The binder covers a long helical face of flagellar FliJ from Alteromonas, where tyrosines, phenylalanines and leucines lie among glutamines and charged side chains. It is a 66-residue minibinder that meets this surface mainly with its first and third helices. All structures and outcomes here are computed, and none has been checked by experiment.

Target sequence: MATSQLDTVLRVEIEREQAAANNFRAAQNQLLELQQKLTQLQQYRIDYIEGIKRDGSAVGLAASRYQQHLSFVGKLDLACEQQLKFISKATLLVDQRRREWIAKQQRKKAIELLLEKKKVEAMQRQTRMEQQLMDEFSGQQFLRRRAAM

Starting binder: MAEEKRDEFFDFFAEVLDEALENPGNGPGRRELYSELLSQLDSNSGLSSDEKRRFRKFLRILFGPQ

Folding the sequences together gives this model.
């Protein structure tokens, strides 16, 4: 593959690696937001239960109202459980995006190494041609001096 | 009467929570639902200001903007 074609491929792979990096960061941000939401729900549950205790201590609660509060706390627990399922799915997505990004990094690096190898080979060919030209020139100068004699 | 409205509101919230757990997306339908739930919460005459504040906080956590 010509060096100019390989430079074009490298530019495309740099863009692809950057896109994969952005996808990975987006997945990480989504996971963080889901984790923060779980923390908020857990704290809300704690605050809600403390509020029920405070109200119950000050004034007795009717049995039906206490039952409503317990039912709502049960629903809060279900919401936390569902949030944990979202977090598990988001964690798998982060892992997938990380692997995709690493694969793009490895592909980009392979092309960079191939381009460097071709540059070294071209330089070596240039050096050999220059040495051969210099050897031919020196020989010609030697023969001209003998002929002038 | 106030107790009866409060009971109806808790039943309504339980149904809403069940629906949210069944439909966990953040699509346009959830935002419309969030606005409707806030309106119904604020207009409820059977809930105290403290109860409305606690439920508003819950609705924001569950349905609010990310």

Each variant is built on the current lead, the best design so far, and compared with it. Replacements are always in the binder.

## Variant 1: R54Q

What happens when R54, in the binder's third helix, becomes a neutral glutamine?

Prediction: R54Q is predicted to strengthen binding. The arginine forms a salt bridge with the target's D55 and a backbone hydrogen bond with its Y44. Glutamine gives up the bridge, keeps the hydrogen bond and settles against the target's Y48. Packing on that ring may be worth more than an ion pair that competes with water. This variant becomes the current lead.

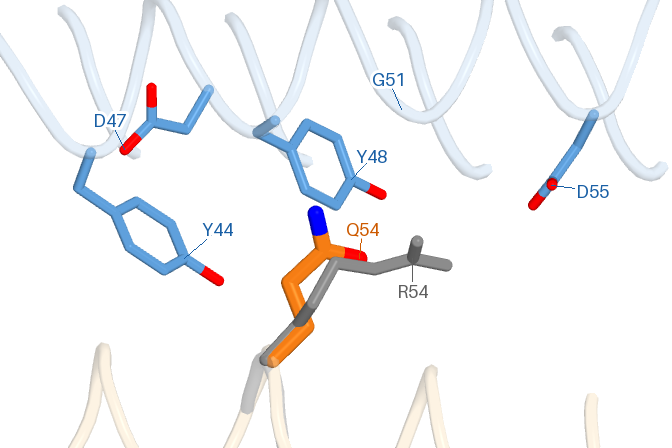
R54Q near the target's Y44, Y48 and D55, with the old side chain in gray, the new one in orange and target residues in blue. In every panel, a dashed line is a polar contact in that particular model; the discussion ignores those that don't recur across predictions.

## Variant 2: E51A

How does the design respond if E51, also in the third helix, shrinks to alanine?

Prediction: The variant is predicted to bind more weakly. In the current lead, the glutamate only grazes the target's R65 and H69. Alanine makes no lasting contact, although the binder's L21 picks up the target's L78. Such faint contacts explain little, but an acid near R65 may offer useful charge attraction. E51 stays.

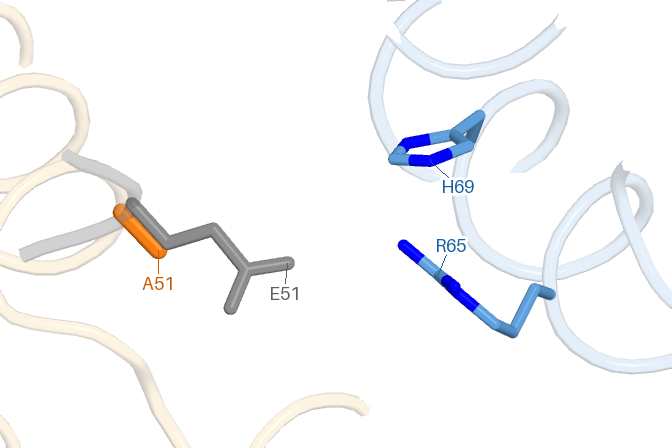
E51A beside the target's R65 and H69.

## Variant 3: I61T

What follows from putting threonine at I61, near the end of the third helix?

Prediction: I61T is expected to hurt badly, and no reliable bound arrangement emerges. Isoleucine rests on the target's Q40, L41 and Y44. Threonine is similarly branched but smaller and carries a hydroxyl, so it probably covers this largely nonpolar patch poorly. The current lead is unchanged.

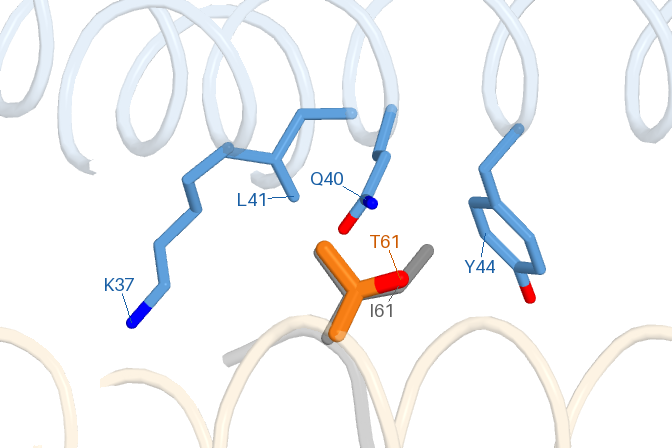
I61T among the target's K37, Q40, L41 and Y44.

## Variant 4: E51I

How does a bulky hydrophobic residue, isoleucine, fare at binder position 51?

Prediction: This replacement is predicted to be very harmful, leaving the binder's placement uncertain. The glutamate's light touch on the target's R65 and H69 cannot account for so large an effect. Both alanine and isoleucine remove the negative charge, and isoleucine's branching may also suit the helix less well. The glutamate is retained.

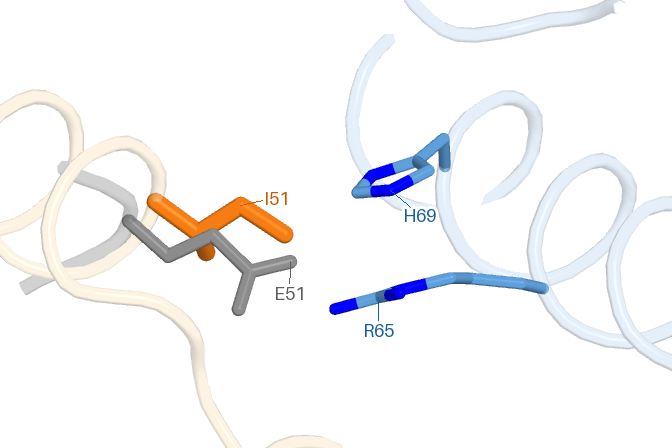
E51I next to the target's R65 and H69.

## Variant 5: F55M

What does exchanging the third helix's F55 for methionine do?

Prediction: F55M is predicted to weaken binding greatly, with no dependable model of the complex. The binder's phenylalanine lies against the target's F72. Methionine is hydrophobic too, so the loss suggests that a flat, rigid ring matters, either for that contact or for the binder's own core. F55 remains.

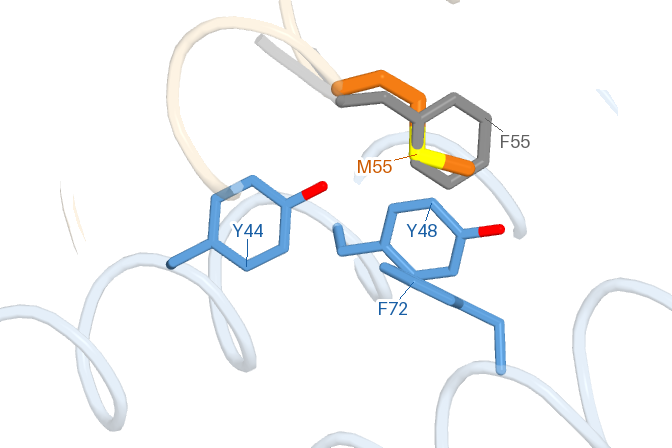
F55M with the target's Y44, Y48 and F72.

## Variant 6: F10Q

In the first helix, what is the effect of turning F10 into glutamine?

Prediction: The variant is expected to bind far more weakly, and its position on the target cannot be established. F10 packs against the target's Q68. A glutamine could in principle hydrogen-bond there, but it likely cannot replace the ring's broad nonpolar surface. The replacement is dropped.

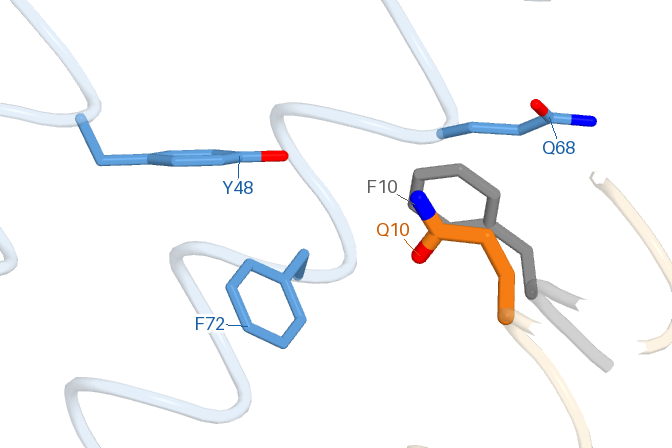
F10Q near the target's Y48, Q68 and F72.

## Variant 7: I61L

What if the binder's I61 becomes its isomer, leucine?

Prediction: I61L is predicted to be harmless, with no clear gain. Leucine covers the same target residues, Q40, L41 and Y44. Elsewhere, the binder's L17 reaches the target's F72, and its R30 moves away from the like-charged target K37. Two links disappear: binder K57's salt bridge to target D47, and binder L62's backbone hydrogen bond to target K37. Taken with threonine, this suggests that nonpolar bulk matters more at position 61 than exact branching. The current lead keeps isoleucine.

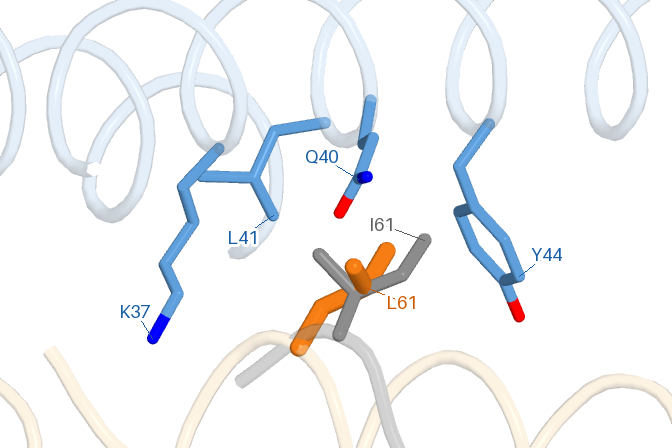
I61L against the target's K37, Q40, L41 and Y44.

## Variant 8: L62F

What comes of enlarging the next binder residue, L62, to phenylalanine?

Prediction: L62F is predicted to strengthen binding substantially. Leucine contributes a backbone hydrogen bond with the target's K37; phenylalanine keeps it and also reaches the target's A79. The binder's L21 gains packing on target L78 and a backbone hydrogen bond with target Q82, while the bridge from binder K57 to target D47 is lost. The ring plausibly fills room left by the small alanine and helps seat the first helix. This variant is the new current lead.

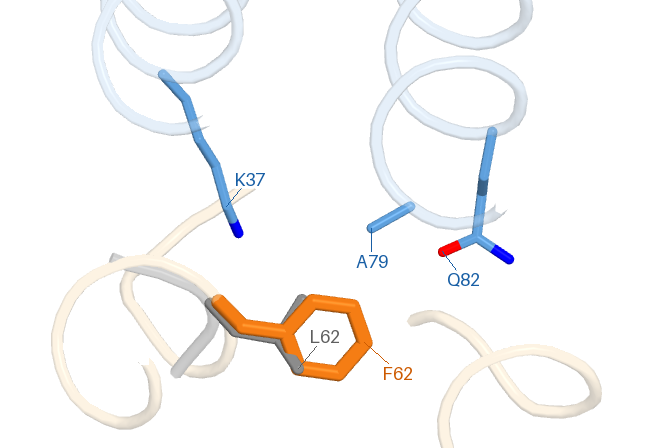
L62F with the target's K37, A79 and Q82.

## Variant 9: D50E, G64I and Q66N

How do D50E in the third helix and G64I and Q66N in the tail act together?

Prediction: The combination is predicted to leave binding about the same. Neither acid at binder position 50 holds a target contact. G64 has a backbone hydrogen bond with the target's K37, which isoleucine merely brushes. Position 66 trades packing on the target's F86 for a hydrogen bond to the backbone of its E33. The binder's F62 also loses its bond to K37, and its R30 no longer sits near that lysine. These shifts may cancel, or each may matter little. None is carried forward.

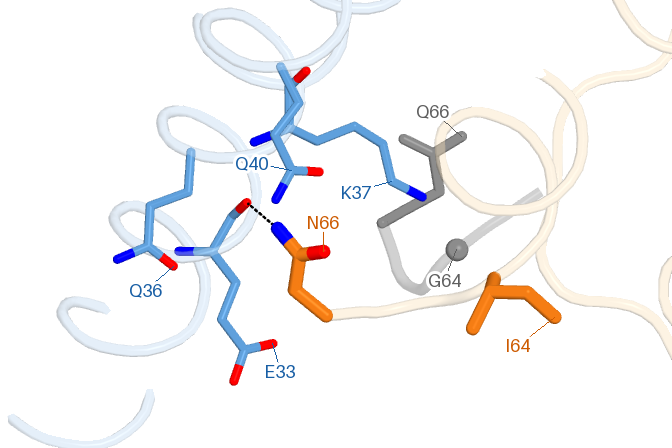
Q66N and G64I near the target's E33, Q36, K37 and Q40, with the old binder laid onto the new pose.

## Variant 10: D7R, Q54R and G64S

What results from combining D7R in the first helix, a return to arginine at position 54, and G64S in the tail?

Prediction: Together they are expected neither to help nor to hurt. D7's hydrogen bond with the target's Q68 gives way to a glancing contact. Arginine at 54 regains the bridge to the target's D55, but loses packing on its Y44 and Y48 and approaches a like charge, the target's own R54. Serine keeps the backbone bond to target K37, and binder L21 adds packing on target Q82. Since glutamine at 54 was favored earlier, the other replacements may offset its removal, though this is untested. The current lead stands.

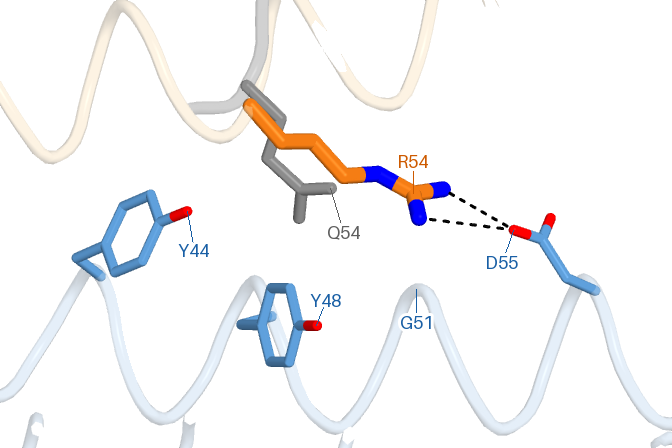
The binder's Q54R beside the target's Y44, Y48 and D55.

## Variant 11: D7K, F13L and Q66N

What happens with D7K and F13L in the first helix, plus Q66N in the tail?

Prediction: This variant is predicted to bind more tightly. Lysine barely meets the target's Q68, to which aspartate was hydrogen-bonded. Leucine at 13 maintains packing on the target's F72, and asparagine at 66 shifts from the target's F86 to its L34. The binder's F10 now reaches F72 too, and its L21 packs on target Q82. A smaller residue at 13 may let its neighbors close around F72, but no single replacement can be credited. All three enter the current lead.

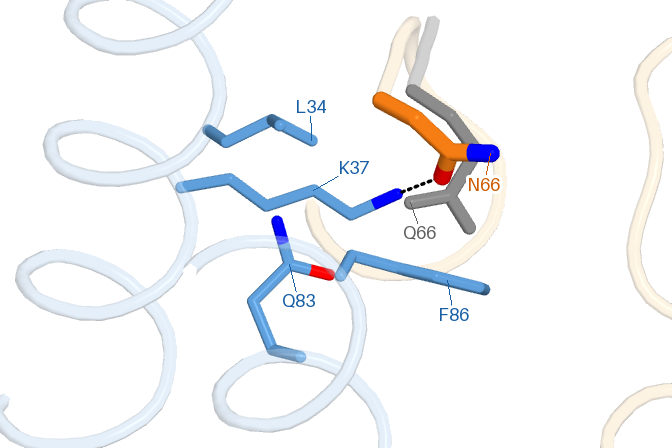
Q66N with the target's L34, K37, Q83 and F86.

## Variant 12: L13Y

How does tyrosine perform in place of the binder's new L13?

Prediction: L13Y is predicted to be strongly harmful. Tyrosine still touches the target's F72, but the binder's F10 and L17 both lose their hold on it. Earlier leads accommodate phenylalanine here, so the ring alone is an unlikely cause. The added hydroxyl may crowd the cluster or be poorly suited to burial. Leucine stays.

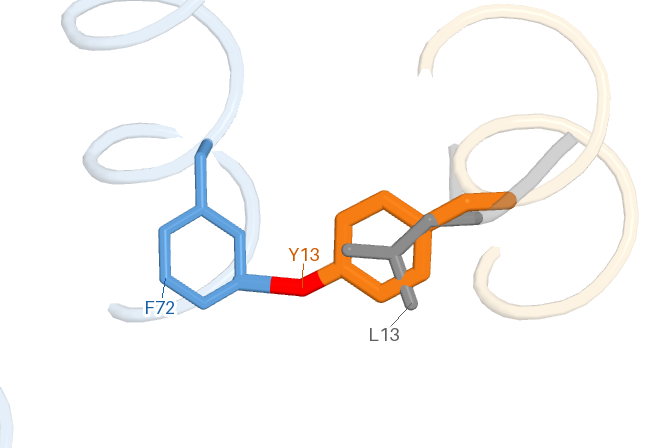
L13Y against the target's F72.

## Variant 13: L17I, K57F and F62N

What is the joint effect of L17I in the first helix and K57F and F62N in the third?

Prediction: The set is expected to hurt severely, and no trustworthy complex is obtained. In the current lead, L17 packs on the target's F72 and K75, K57 on its Y44, and F62 on its A79. Replacing the favorable F62 ring with a small polar group is a plausible cause, but the effects cannot be separated. All three are discarded.

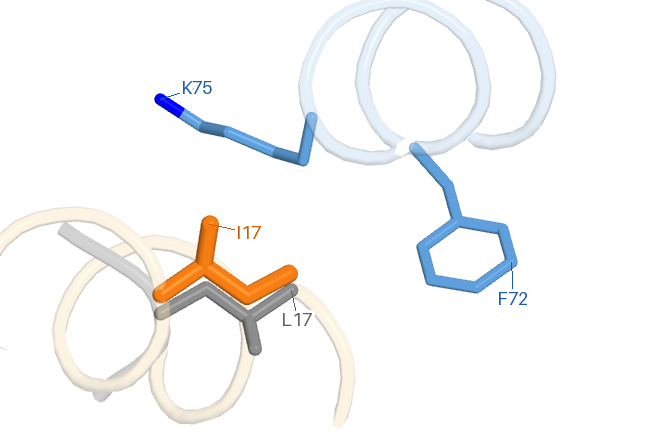
L17I near the target's F72 and K75, with the variant laid onto the earlier design's pose.

## Variant 14: F58M

What changes when F58, midway along the third helix, becomes methionine?

Prediction: The variant is predicted to bind much more weakly. Phenylalanine spans the target's Y44, F72 and L76, whereas methionine keeps only Y44. The binder's Q54 loses its packing on both target tyrosines, and its L21 loses the hydrogen bond with target Q82. New contacts from binder K57 to target D47 and binder F62 to target L41 do not compensate. The ring appears to tie both sides of the site together, and it is kept.

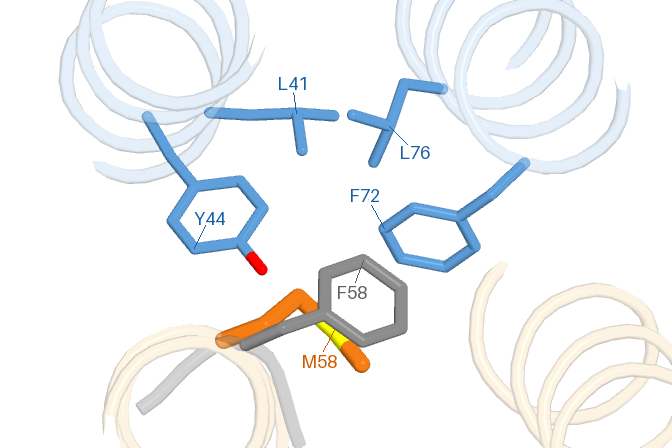
F58M among the target's L41, Y44, F72 and L76.

## Variant 15: F10E, K57Y and F58N

How does the binder fare with F10E in its first helix and K57Y and F58N in its third?

Prediction: These replacements are predicted to weaken binding sharply, and the bound geometry is unresolved. They remove F10's ring from the target's Q68 and F72, and F58's from its Y44, F72 and L76, while changing K57, which leans on target Y44. Losing either ring alone was already unfavorable, so little can be learned about K57Y. The current lead is unchanged.

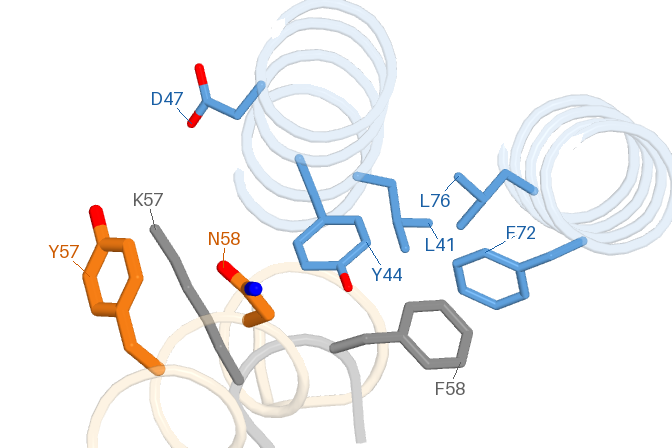
F58N and K57Y near the target's Y44, D47, F72 and L76, with the variant laid onto the earlier design's pose.

## Variant 16: R6H, L17I and F58Y

What do R6H and L17I in the first helix do alongside F58Y in the third?

Prediction: The trio is predicted to be very harmful, with no convincing placement on the target. R6 packs against the target's R65 despite their like charges, L17 lies on its F72 and K75, and F58 contacts its Y44, F72 and L76. A hydroxyl at 58 may suit that nonpolar patch poorly, but L17I, also present in variant 13, or R6H could be responsible. None is adopted.

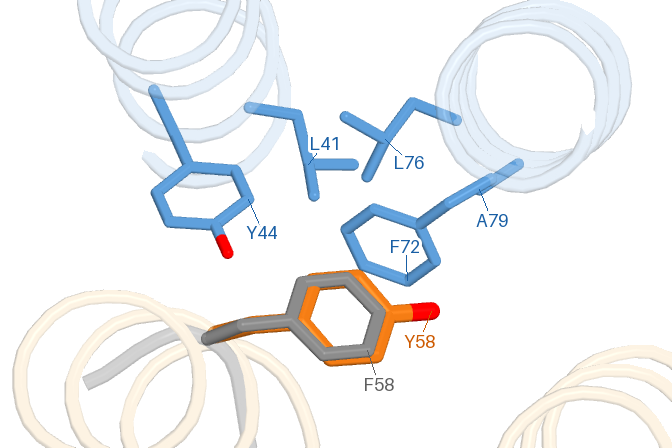
F58Y with the target's L41, Y44, F72, L76 and A79.

## The overall best design

Variant 11 is the best design, carrying D7K, F13L, R54Q, L62F and Q66N. It is predicted to bind far more tightly than the starting binder, and its interface is modelled with confidence.

Final binder: MAEEKRKEFFDFLAEVLDEALENPGNGPGRRELYSELLSQLDSNSGLSSDEKRQFRKFLRIFFGPN

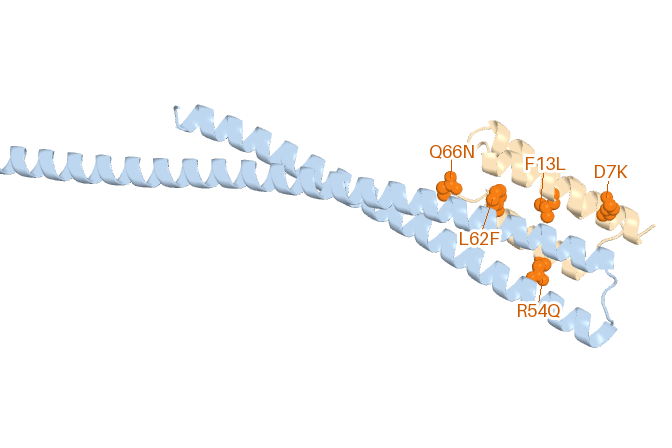
The whole final complex, with the target in pale blue, the binder in pale orange and side chains that differ from the start as orange spheres.

## What this target wants

The predictions favor a hydrophobic cluster around the target's F72, supplied by the binder's F10, L13, L17, F55 and F58. Phenylalanine is preferred at 10, 55 and 58, with F58 also reaching the target's Y44 and L76. Position 13 accepts leucine or phenylalanine. Position 61 needs isoleucine or leucine against the target's Q40, L41 and Y44, and position 62 does best with phenylalanine reaching the target's A79.

Around this core, the models favor glutamine at binder position 54, against the target's tyrosines, and glutamate at 51. The binder's L21 on target L78, A79 and Q82, and its D18 bridging to target K75, persist but are never varied. Positions 7, 50, 64 and 66 appear more forgiving, though they are only changed in combinations.

The predictions argue against polar residues at binder positions 10 and 61, methionine in place of the rings at 55 and 58, tyrosine at 13, and alanine or isoleucine at 51. They also give no reason to preserve a salt bridge to the target's D47 or D55 at the cost of close packing.